Tuning an antibody Fv against a YdhG-like protein

The starting design is an antibody Fv whose heavy and light chains both rest against the target, a YdhG-like domain-containing protein from Paracoccaceae. All structures and outcomes here are predictions, with no experimental measurements behind them.

Target sequence: MRDAFMTFAHAEYPGGLTTRATSKGFIAHDLRIEKGDTWYFSAVLNQEWVLFYFRKPAFRDKLLDGKALRAAFPQARVTPKQELALRVTDGAMARAVIAQIRAPQDTAR

Starting design: VH: QVQLVQSGAEVKKPGASVKVSCKAFGYTEDLLAAHWVRQAPGQGLEWVGWIHPNFGDTNYAQKFQGRVTMTRDTSISTAYMELSRLRSDDTAVYYCARAIEDQRSSAIWGQGTMVTVSS VL: DIQMTQSPSSVSASVGDRVTIACRASESIKDLLNWYQQRPGKAPQLLIYAADVLESGVPSRFSGSGSGTDFTLTINSLQPEDFATYYCQQVDSAPLTFGGGTKLEIK

Structure prediction before any mutation:
């Protein structure tokens, strides 16, 4: 699990996405992946896994193909807030998650 | 289902220390930071700090820095808060609460521990 | 520190009334806001998390709304057991500050 978190933390994300680590929030150990004011993803450190959140803005702004994502990670679950969450256990799985992420689209279609 | 059970009420003299425990029962693998919140009689809720039981790191409100110590024992799923150099205005009910990983802002609360500081 | 301003500080209402309680954050906390109910002599109980998600077992007459800085808790058709003190809490960044509370009293 530590390798997974460090993979998310050190990855270079497309489209001007940046990471911000926080130890001050309610969950504590949270890596937020964002662009400007928009928070797209979160990697939450737990003892045996990283919980990776795919937040609603990521689908709205087309950082993800939802069909491809569900095909690659059928074990991902819908949270009560209607977001998608995935337990990530190693660096290879983390790299596979990162490979799903595309540059944000700023212009509406 | 998960339940948090706190230690019993304490009566202390000024200058003493108190240590409150918070034990988790049930499925605990999705529990993260353990928060401590207090409430003086007739007053509102005040955040004291958190400890992450998995990693042992802490974050204390500035008001309590230097007087509060939070620890844990992962083998019994228990978090602790110790407050030293007690004074009468530390009289309060002390609550623990545990963050739930997949609900971002949701938590499970303990029943509270009354700590009374009187001479 | 993020300041949480809760209003009103108290409200008197009758059974069957609709009550709205406001909570304002000094900066954006996204949807990271909890609402709690505290009956006299009891521990706080979580009503709503993530601004608008009802905790399991909470009656549907409770609802939450808002994001960013402005949030509301609404209680439709007040029941006798709803007379309590209500608190909001921001859970975005430590210190995890609470609003000052709203005491809901029977008229």

Binder residues carry H: for the heavy chain or L: for the light chain, and target residues have no prefix. Numbering runs sequentially along each chain and follows no antibody scheme.

At the outset, the target's Phe26 sits between the chains, among H:His35, H:Ala99, H:Ala107, L:Val91 and L:Leu96. CDR-H2 covers Ala28 and His29, CDR-H3 reaches toward Tyr53, Arg77 and Arg87, and the light chain meets Lys24, Arg32, Trp39 and Lys81. Each design is compared with the parent sequence, meaning the best one so far.

What happens when H:R104H is combined with L:A50K? The pair is predicted to diminish binding. In the parent, H:Arg104 lies against Tyr53 and Lys81 and forms a salt bridge with Glu83, while L:Ala50 touches Lys81. The variant cannot be placed reliably. A new lysine could repel Lys81, but either substitution may be responsible.

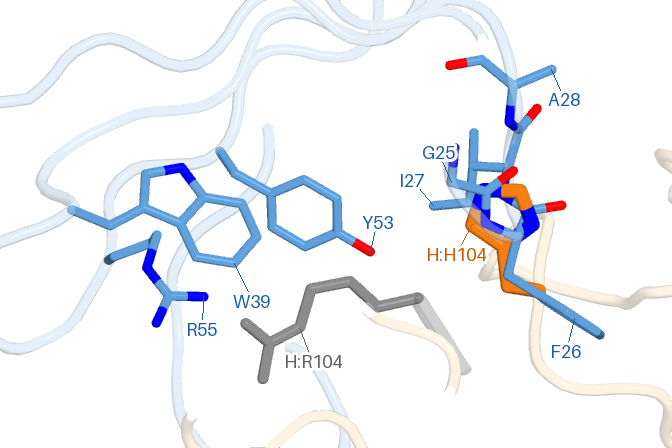
H:R104H laid onto the parent's pose near Trp39, Tyr53 and Arg55, with the old side chain gray, the new one orange and target residues blue. In every panel, a dashed line is a polar contact in that particular model; the text goes by what most predictions agree on, which may be fewer bonds.

How does H:S106F fare in CDR-H3? Predicted affinity is lower. The serine only grazes Phe26, and the phenylalanine finds no lasting partner. The pose shifts: H:Glu101 loses its hydrogen bond to Asn46, and H:Arg104 leaves Glu83 and Arg55 to approach the positively charged Arg32. The ring seems to disturb the loop without supplying a contact in return.

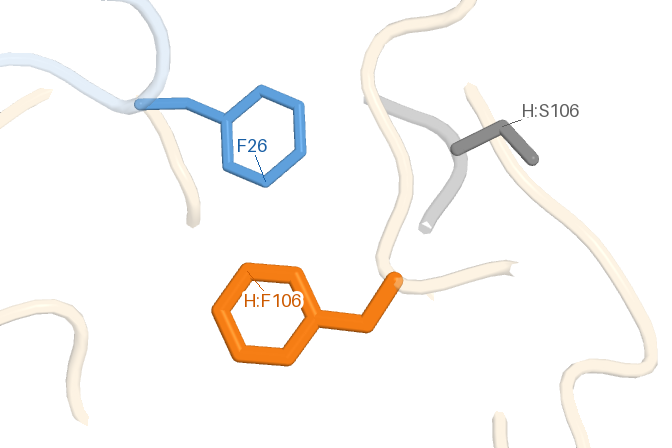
H:S106F beside Phe26, with the parent laid onto the new pose.

What about H:R104H together with L:L96Y? The result is a large predicted loss. This design alters both the arginine that pairs with Glu83 and a CDR-L3 leucine that rests on Phe26, and no dependable pose emerges. Tyrosine may crowd Phe26, although its effect cannot be separated from that of the histidine.

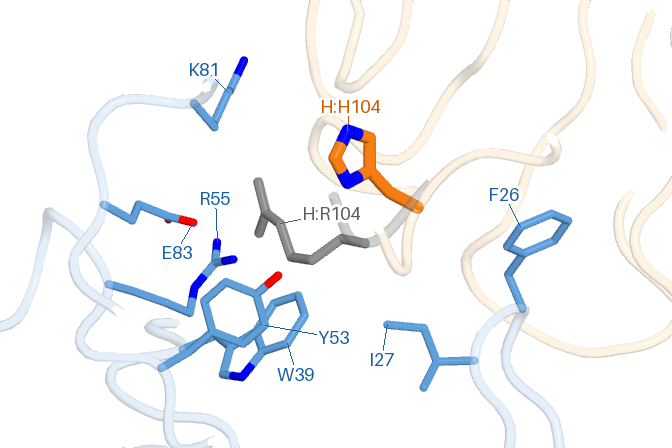
H:R104H laid onto the parent's pose near Tyr53, Arg55, Lys81 and Glu83.

What does H:L32W do in CDR-H1? This design is expected to be a weaker binder. The leucine fits against Ile27 and Asn46, whereas the placement of the tryptophan variant is uncertain. Both side chains are hydrophobic, so the larger size and rigid shape of the indole are the likelier problem.

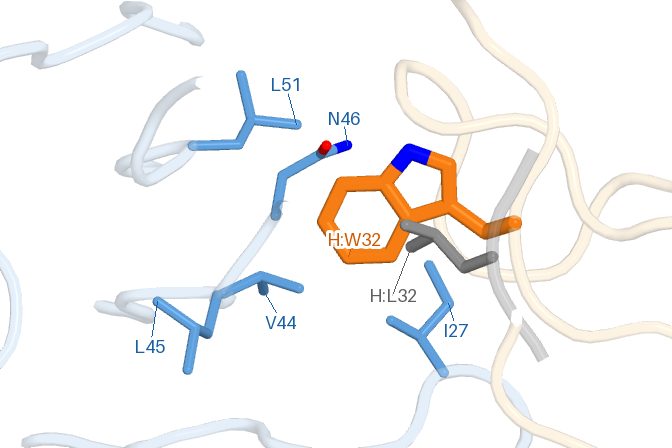
H:L32W near Ile27, Val44, Leu45 and Asn46.

How does CDR-H3 respond to H:E101M with H:A107N? Predicted affinity is far lower. H:Glu101 hydrogen-bonds to Asn46 and Trp49 and pairs with Arg87, while H:Ala107 touches Phe26. The substitutions remove a charge and introduce a polar amide near an aromatic ring. With no trustworthy structure for the variant, the cost cannot be assigned to either.

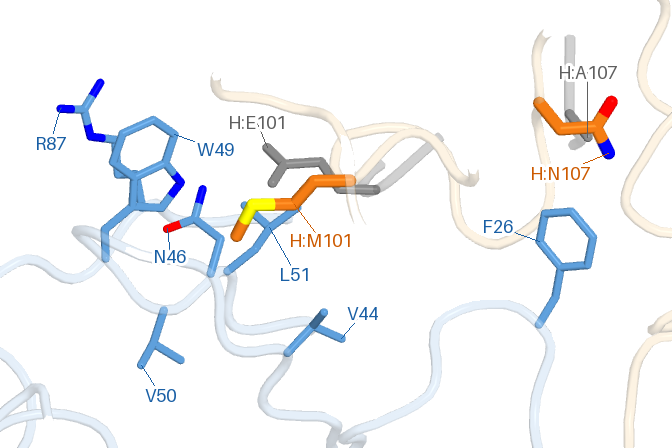
H:E101M and H:A107N with Phe26, Asn46, Trp49 and Arg87.

What follows from the framework substitution L:Y49R? It is predicted to diminish binding sharply. The tyrosine only brushes Pro80, and the variant has no well-defined pose, so the contacts do not explain a loss this large. Added positive charge near a basic part of the target, or poorer support for the neighboring loops, might contribute.

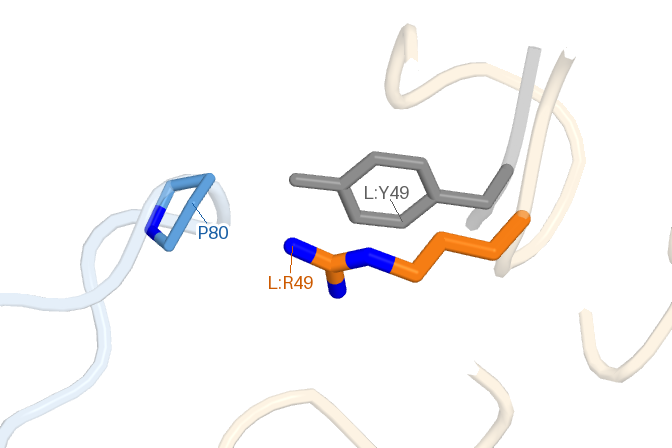
L:Y49R beside Pro80.

What is the effect of H:A107S? It brings a predicted loss. The alanine's methyl group lies against Phe26, while the serine variant cannot be positioned with confidence. One plausible reading is that a hydroxyl is costly to bury in these nonpolar surroundings unless it finds a hydrogen-bond partner.

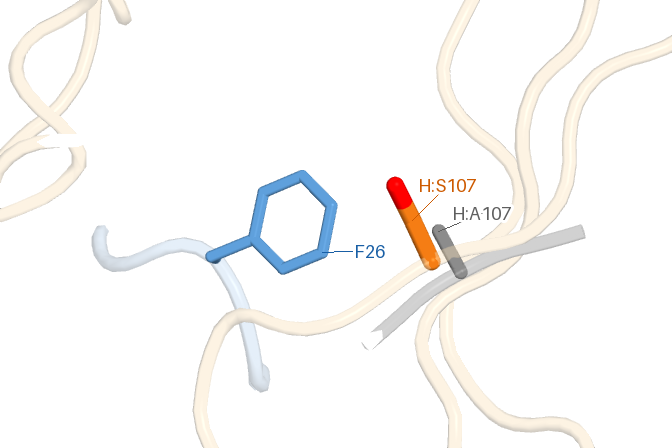
H:A107S beside Phe26.

Where does L:D92G in CDR-L3 lead? The design is expected to be a much weaker binder. The aspartate forms a salt bridge with Arg32, which glycine cannot do, and the variant's docking is unresolved. Losing that charge pair probably matters, and glycine may also loosen a loop whose backbone bonds to Lys24 and Phe26.

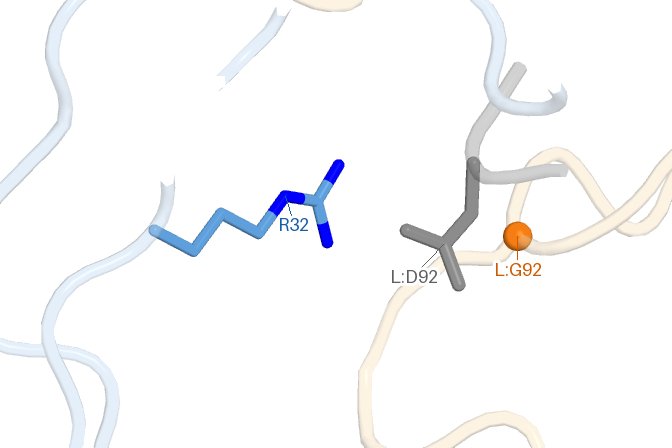
L:D92G beside Arg32.

How does H:F55T in CDR-H2 compare with the parent sequence? Its predicted affinity is lower. Phenylalanine covers His29 and Leu45. Threonine still touches His29 and hydrogen-bonds to it, but no longer reaches Leu45. H:His52 and H:Asn54 also gain hydrogen bonds to the backbone of Leu45 and Asn46, respectively. These polar additions apparently fail to repay the lost aromatic packing.

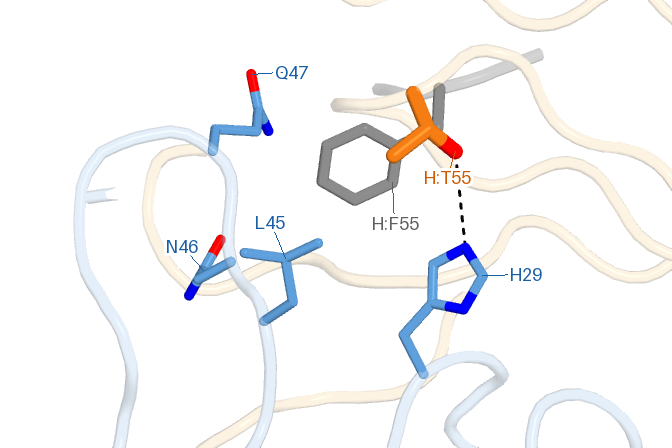
H:F55T with His29, Leu45, Asn46 and Gln47.

What comes of pairing H:A99I with L:D52Q? There is a large predicted loss. In the parent, H:Ala99 borders Phe26 and L:Asp52 forms a salt bridge with Lys81. The variant gives no reliable arrangement. Branched isoleucine could crowd the ring, and neutral glutamine gives up the charge attraction, so either or both may be at fault.

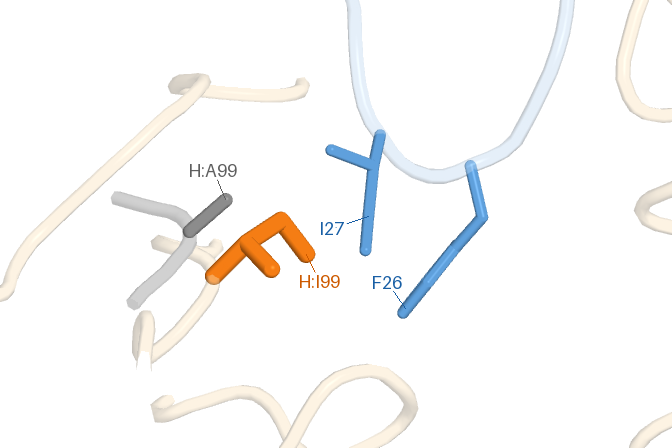
H:A99I near Phe26 and Ile27.

What does L:K30H change in CDR-L1? It is predicted to boost binding, and this design becomes the parent sequence. The lysine holds a positive charge close to Arg20 and Arg32. Histidine, which is mostly neutral, sheds those unfavorable encounters and settles against Trp39. Relief from repulsion and the new ring contact probably both help.

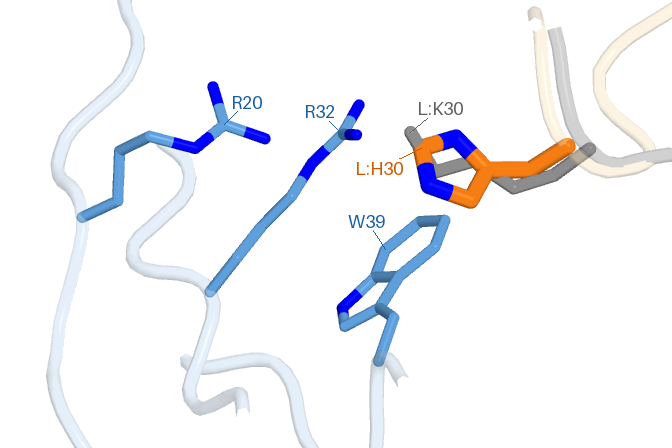
L:K30H with Arg20, Arg32 and Trp39.

How does H:E101V fare in CDR-H3? Predicted affinity is about the same, and the parent sequence is kept. Valine gives up the glutamate's hydrogen bonds to Asn46 and Trp49 and its salt bridge with Arg87, but still touches Leu51 and makes a backbone hydrogen bond to Tyr53. The neighboring H:Asp102 takes over the pairing with Arg87, which may offset the losses.

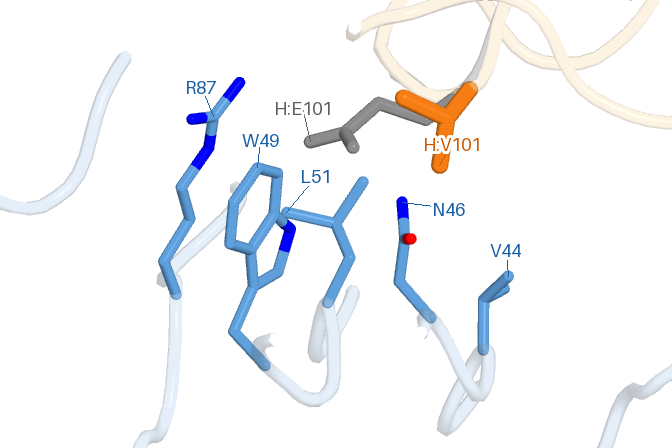
H:E101V among Asn46, Trp49, Leu51 and Arg87.

What happens when CDR-L3 takes both L:S93W and L:L96I? The pair is predicted to diminish binding greatly. L:Ser93 scarcely reaches Lys24, while L:Leu96 lines the space around Phe26. How the variant sits is unclear. Tryptophan's bulk or isoleucine's different branching could upset the fit, but neither is tested alone.

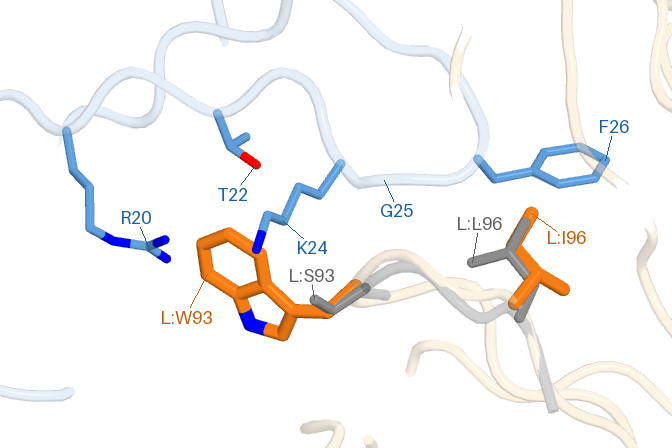
L:S93W and L:L96I laid onto the parent's pose near Arg20, Lys24 and Phe26.

What does L:D52F do in CDR-L2? Predicted affinity is much lower. Phenylalanine lies against Lys81 but cannot replace the aspartate's salt bridge. L:Ala50 also loses its backbone hydrogen bond to that lysine, and H:Asp102 its packing against Arg77. The position appears to need negative charge, which also fits the earlier loss with the pair containing L:D52Q.

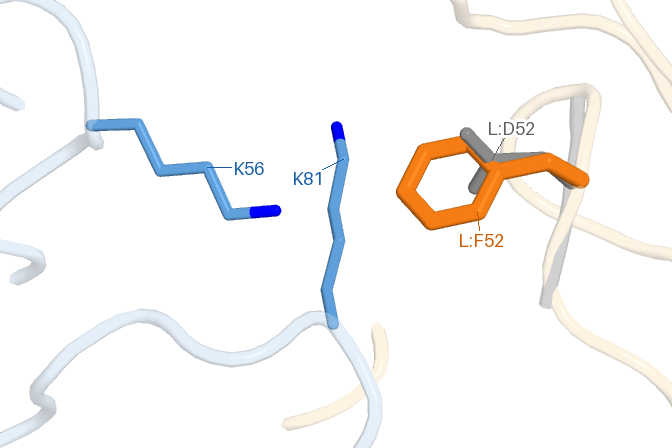
L:D52F with Lys56 and Lys81.

What about H:A107M alongside L:V91Q? Predicted binding is essentially unchanged, and neither substitution is carried forward. Both original residues touch Phe26. Methionine makes no consistent target contact, while glutamine stays against the ring without the valine's backbone hydrogen bond. H:Asp102 also loses its packing with Arg77. The contacts do not explain why these losses are tolerated.

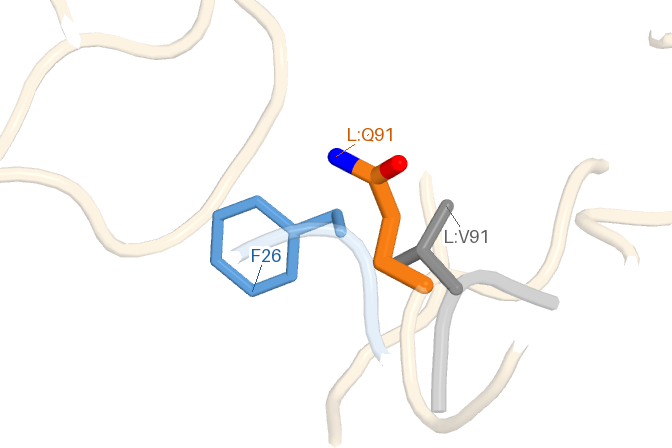
L:V91Q beside Phe26.

What is the effect of H:S105W in CDR-H3? The design is expected to bind about as well as the parent sequence, which stays in place. The serine makes only glancing contact with Phe26, whereas tryptophan reaches Ile27 and Trp39. There seems to be room for a large ring here, though filling it brings no clear predicted benefit.

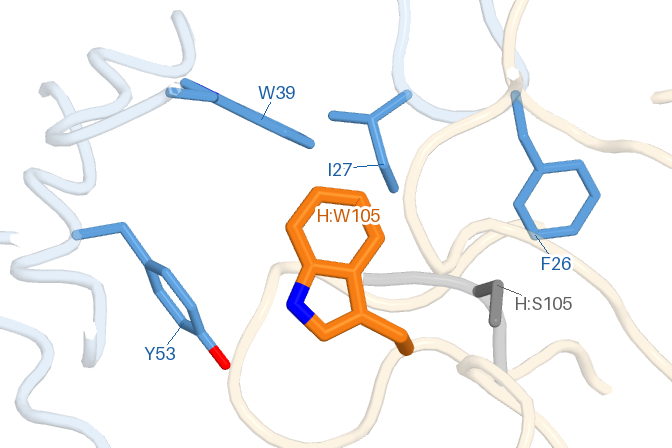
H:S105W among Phe26, Ile27, Trp39 and Tyr53.

How do H:A33N and L:A94S perform together? They give a predicted gain, and both enter the parent sequence. In CDR-H1, the alanine hardly meets Phe26 and Ile27, while asparagine rests on Ile27 and hydrogen-bonds to the backbone of Ala28. In CDR-L3, serine keeps the alanine's contacts with Lys24 and adds a hydrogen bond to its backbone. H:Trp50 gains a bond to the backbone of Gly25, although packing is lost between H:Asp102 and Arg77 and between H:Ala107 and Phe26. Satisfying this target loop's backbone with small polar groups is a likely explanation, but each substitution's share is unknown.

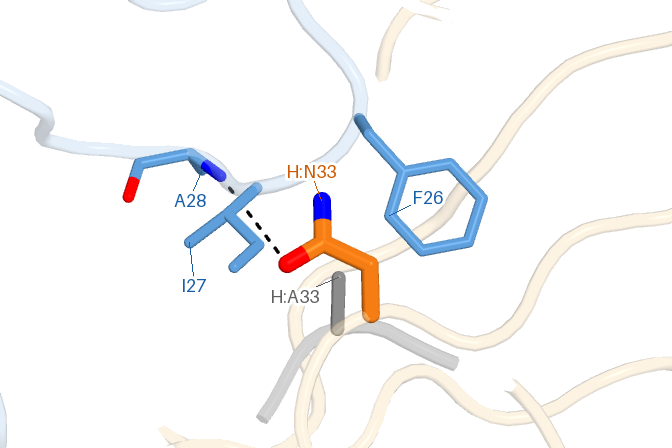
H:A33N with Phe26, Ile27 and Ala28.

What follows from H:H35M in CDR-H1? Predicted affinity is higher, and the substitution is kept. Histidine touches Phe26 and hydrogen-bonds to its backbone, while methionine retains only the packing. H:Asn33 now lies against Phe26, giving up its contacts with Ile27 and Ala28. H:Tyr27 gains a hydrogen bond to Arg87 as H:Asp30 loses its salt bridge there, and H:Asn54 bonds to Asn46. A flexible nonpolar side chain may fit the Phe26 ring better, though the surrounding rearrangement could also contribute.

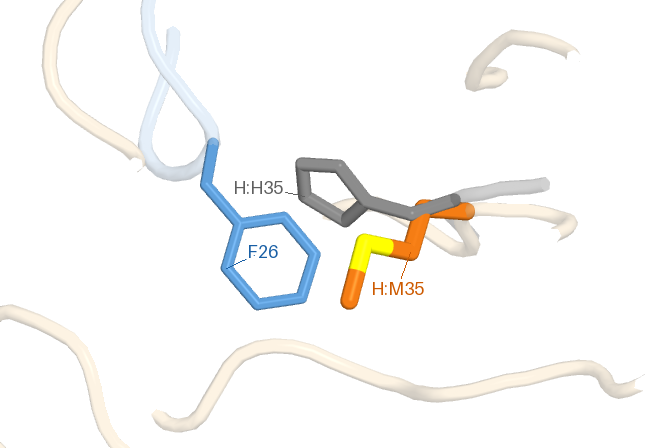
H:H35M beside Phe26.

The best design overall carries L:K30H, H:A33N, L:A94S and H:H35M. Its predicted affinity is far higher than that of the starting design, and its interface is modelled with confidence.

Final design: VH: QVQLVQSGAEVKKPGASVKVSCKAFGYTEDLLNAMWVRQAPGQGLEWVGWIHPNFGDTNYAQKFQGRVTMTRDTSISTAYMELSRLRSDDTAVYYCARAIEDQRSSAIWGQGTMVTVSS VL: DIQMTQSPSSVSASVGDRVTIACRASESIHDLLNWYQQRPGKAPQLLIYAADVLESGVPSRFSGSGSGTDFTLTINSLQPEDFATYYCQQVDSSPLTFGGGTKLEIK

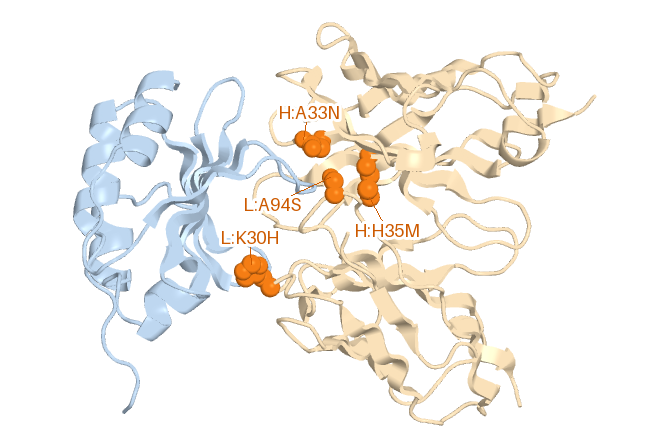
The final complex, with the target pale blue, the binder pale orange and the side chains that differ from the start as orange spheres.

What, then, does this target want from a binder? The predictions favor a close, largely nonpolar enclosure for Phe26, made of H:Met35, H:Ala99, H:Ala107, L:Val91 and L:Leu96. Around it they favor hydrogen bonds to the target backbone from Lys24 to Phe26, supplied by H:Trp50 and the small polar residues H:Asn33 and L:Ser94. They also favor an aromatic ring at H:55 to cover His29 and Leu45, acidic side chains at L:52 and L:92 to meet Lys81 and Arg32, and a mostly neutral ring at L:30 beside Trp39.

The predictions argue against removing those light-chain acids, placing positive charge at L:30 or L:49, putting large rings at H:32 or H:106, or making H:107 polar. Changes at H:99, H:104, L:50, L:93 and L:96 deserve caution, though their predicted losses come only from paired substitutions. Valine at H:101, tryptophan at H:105 and the combination of H:A107M with L:V91Q are tolerated, but offer no predicted gain.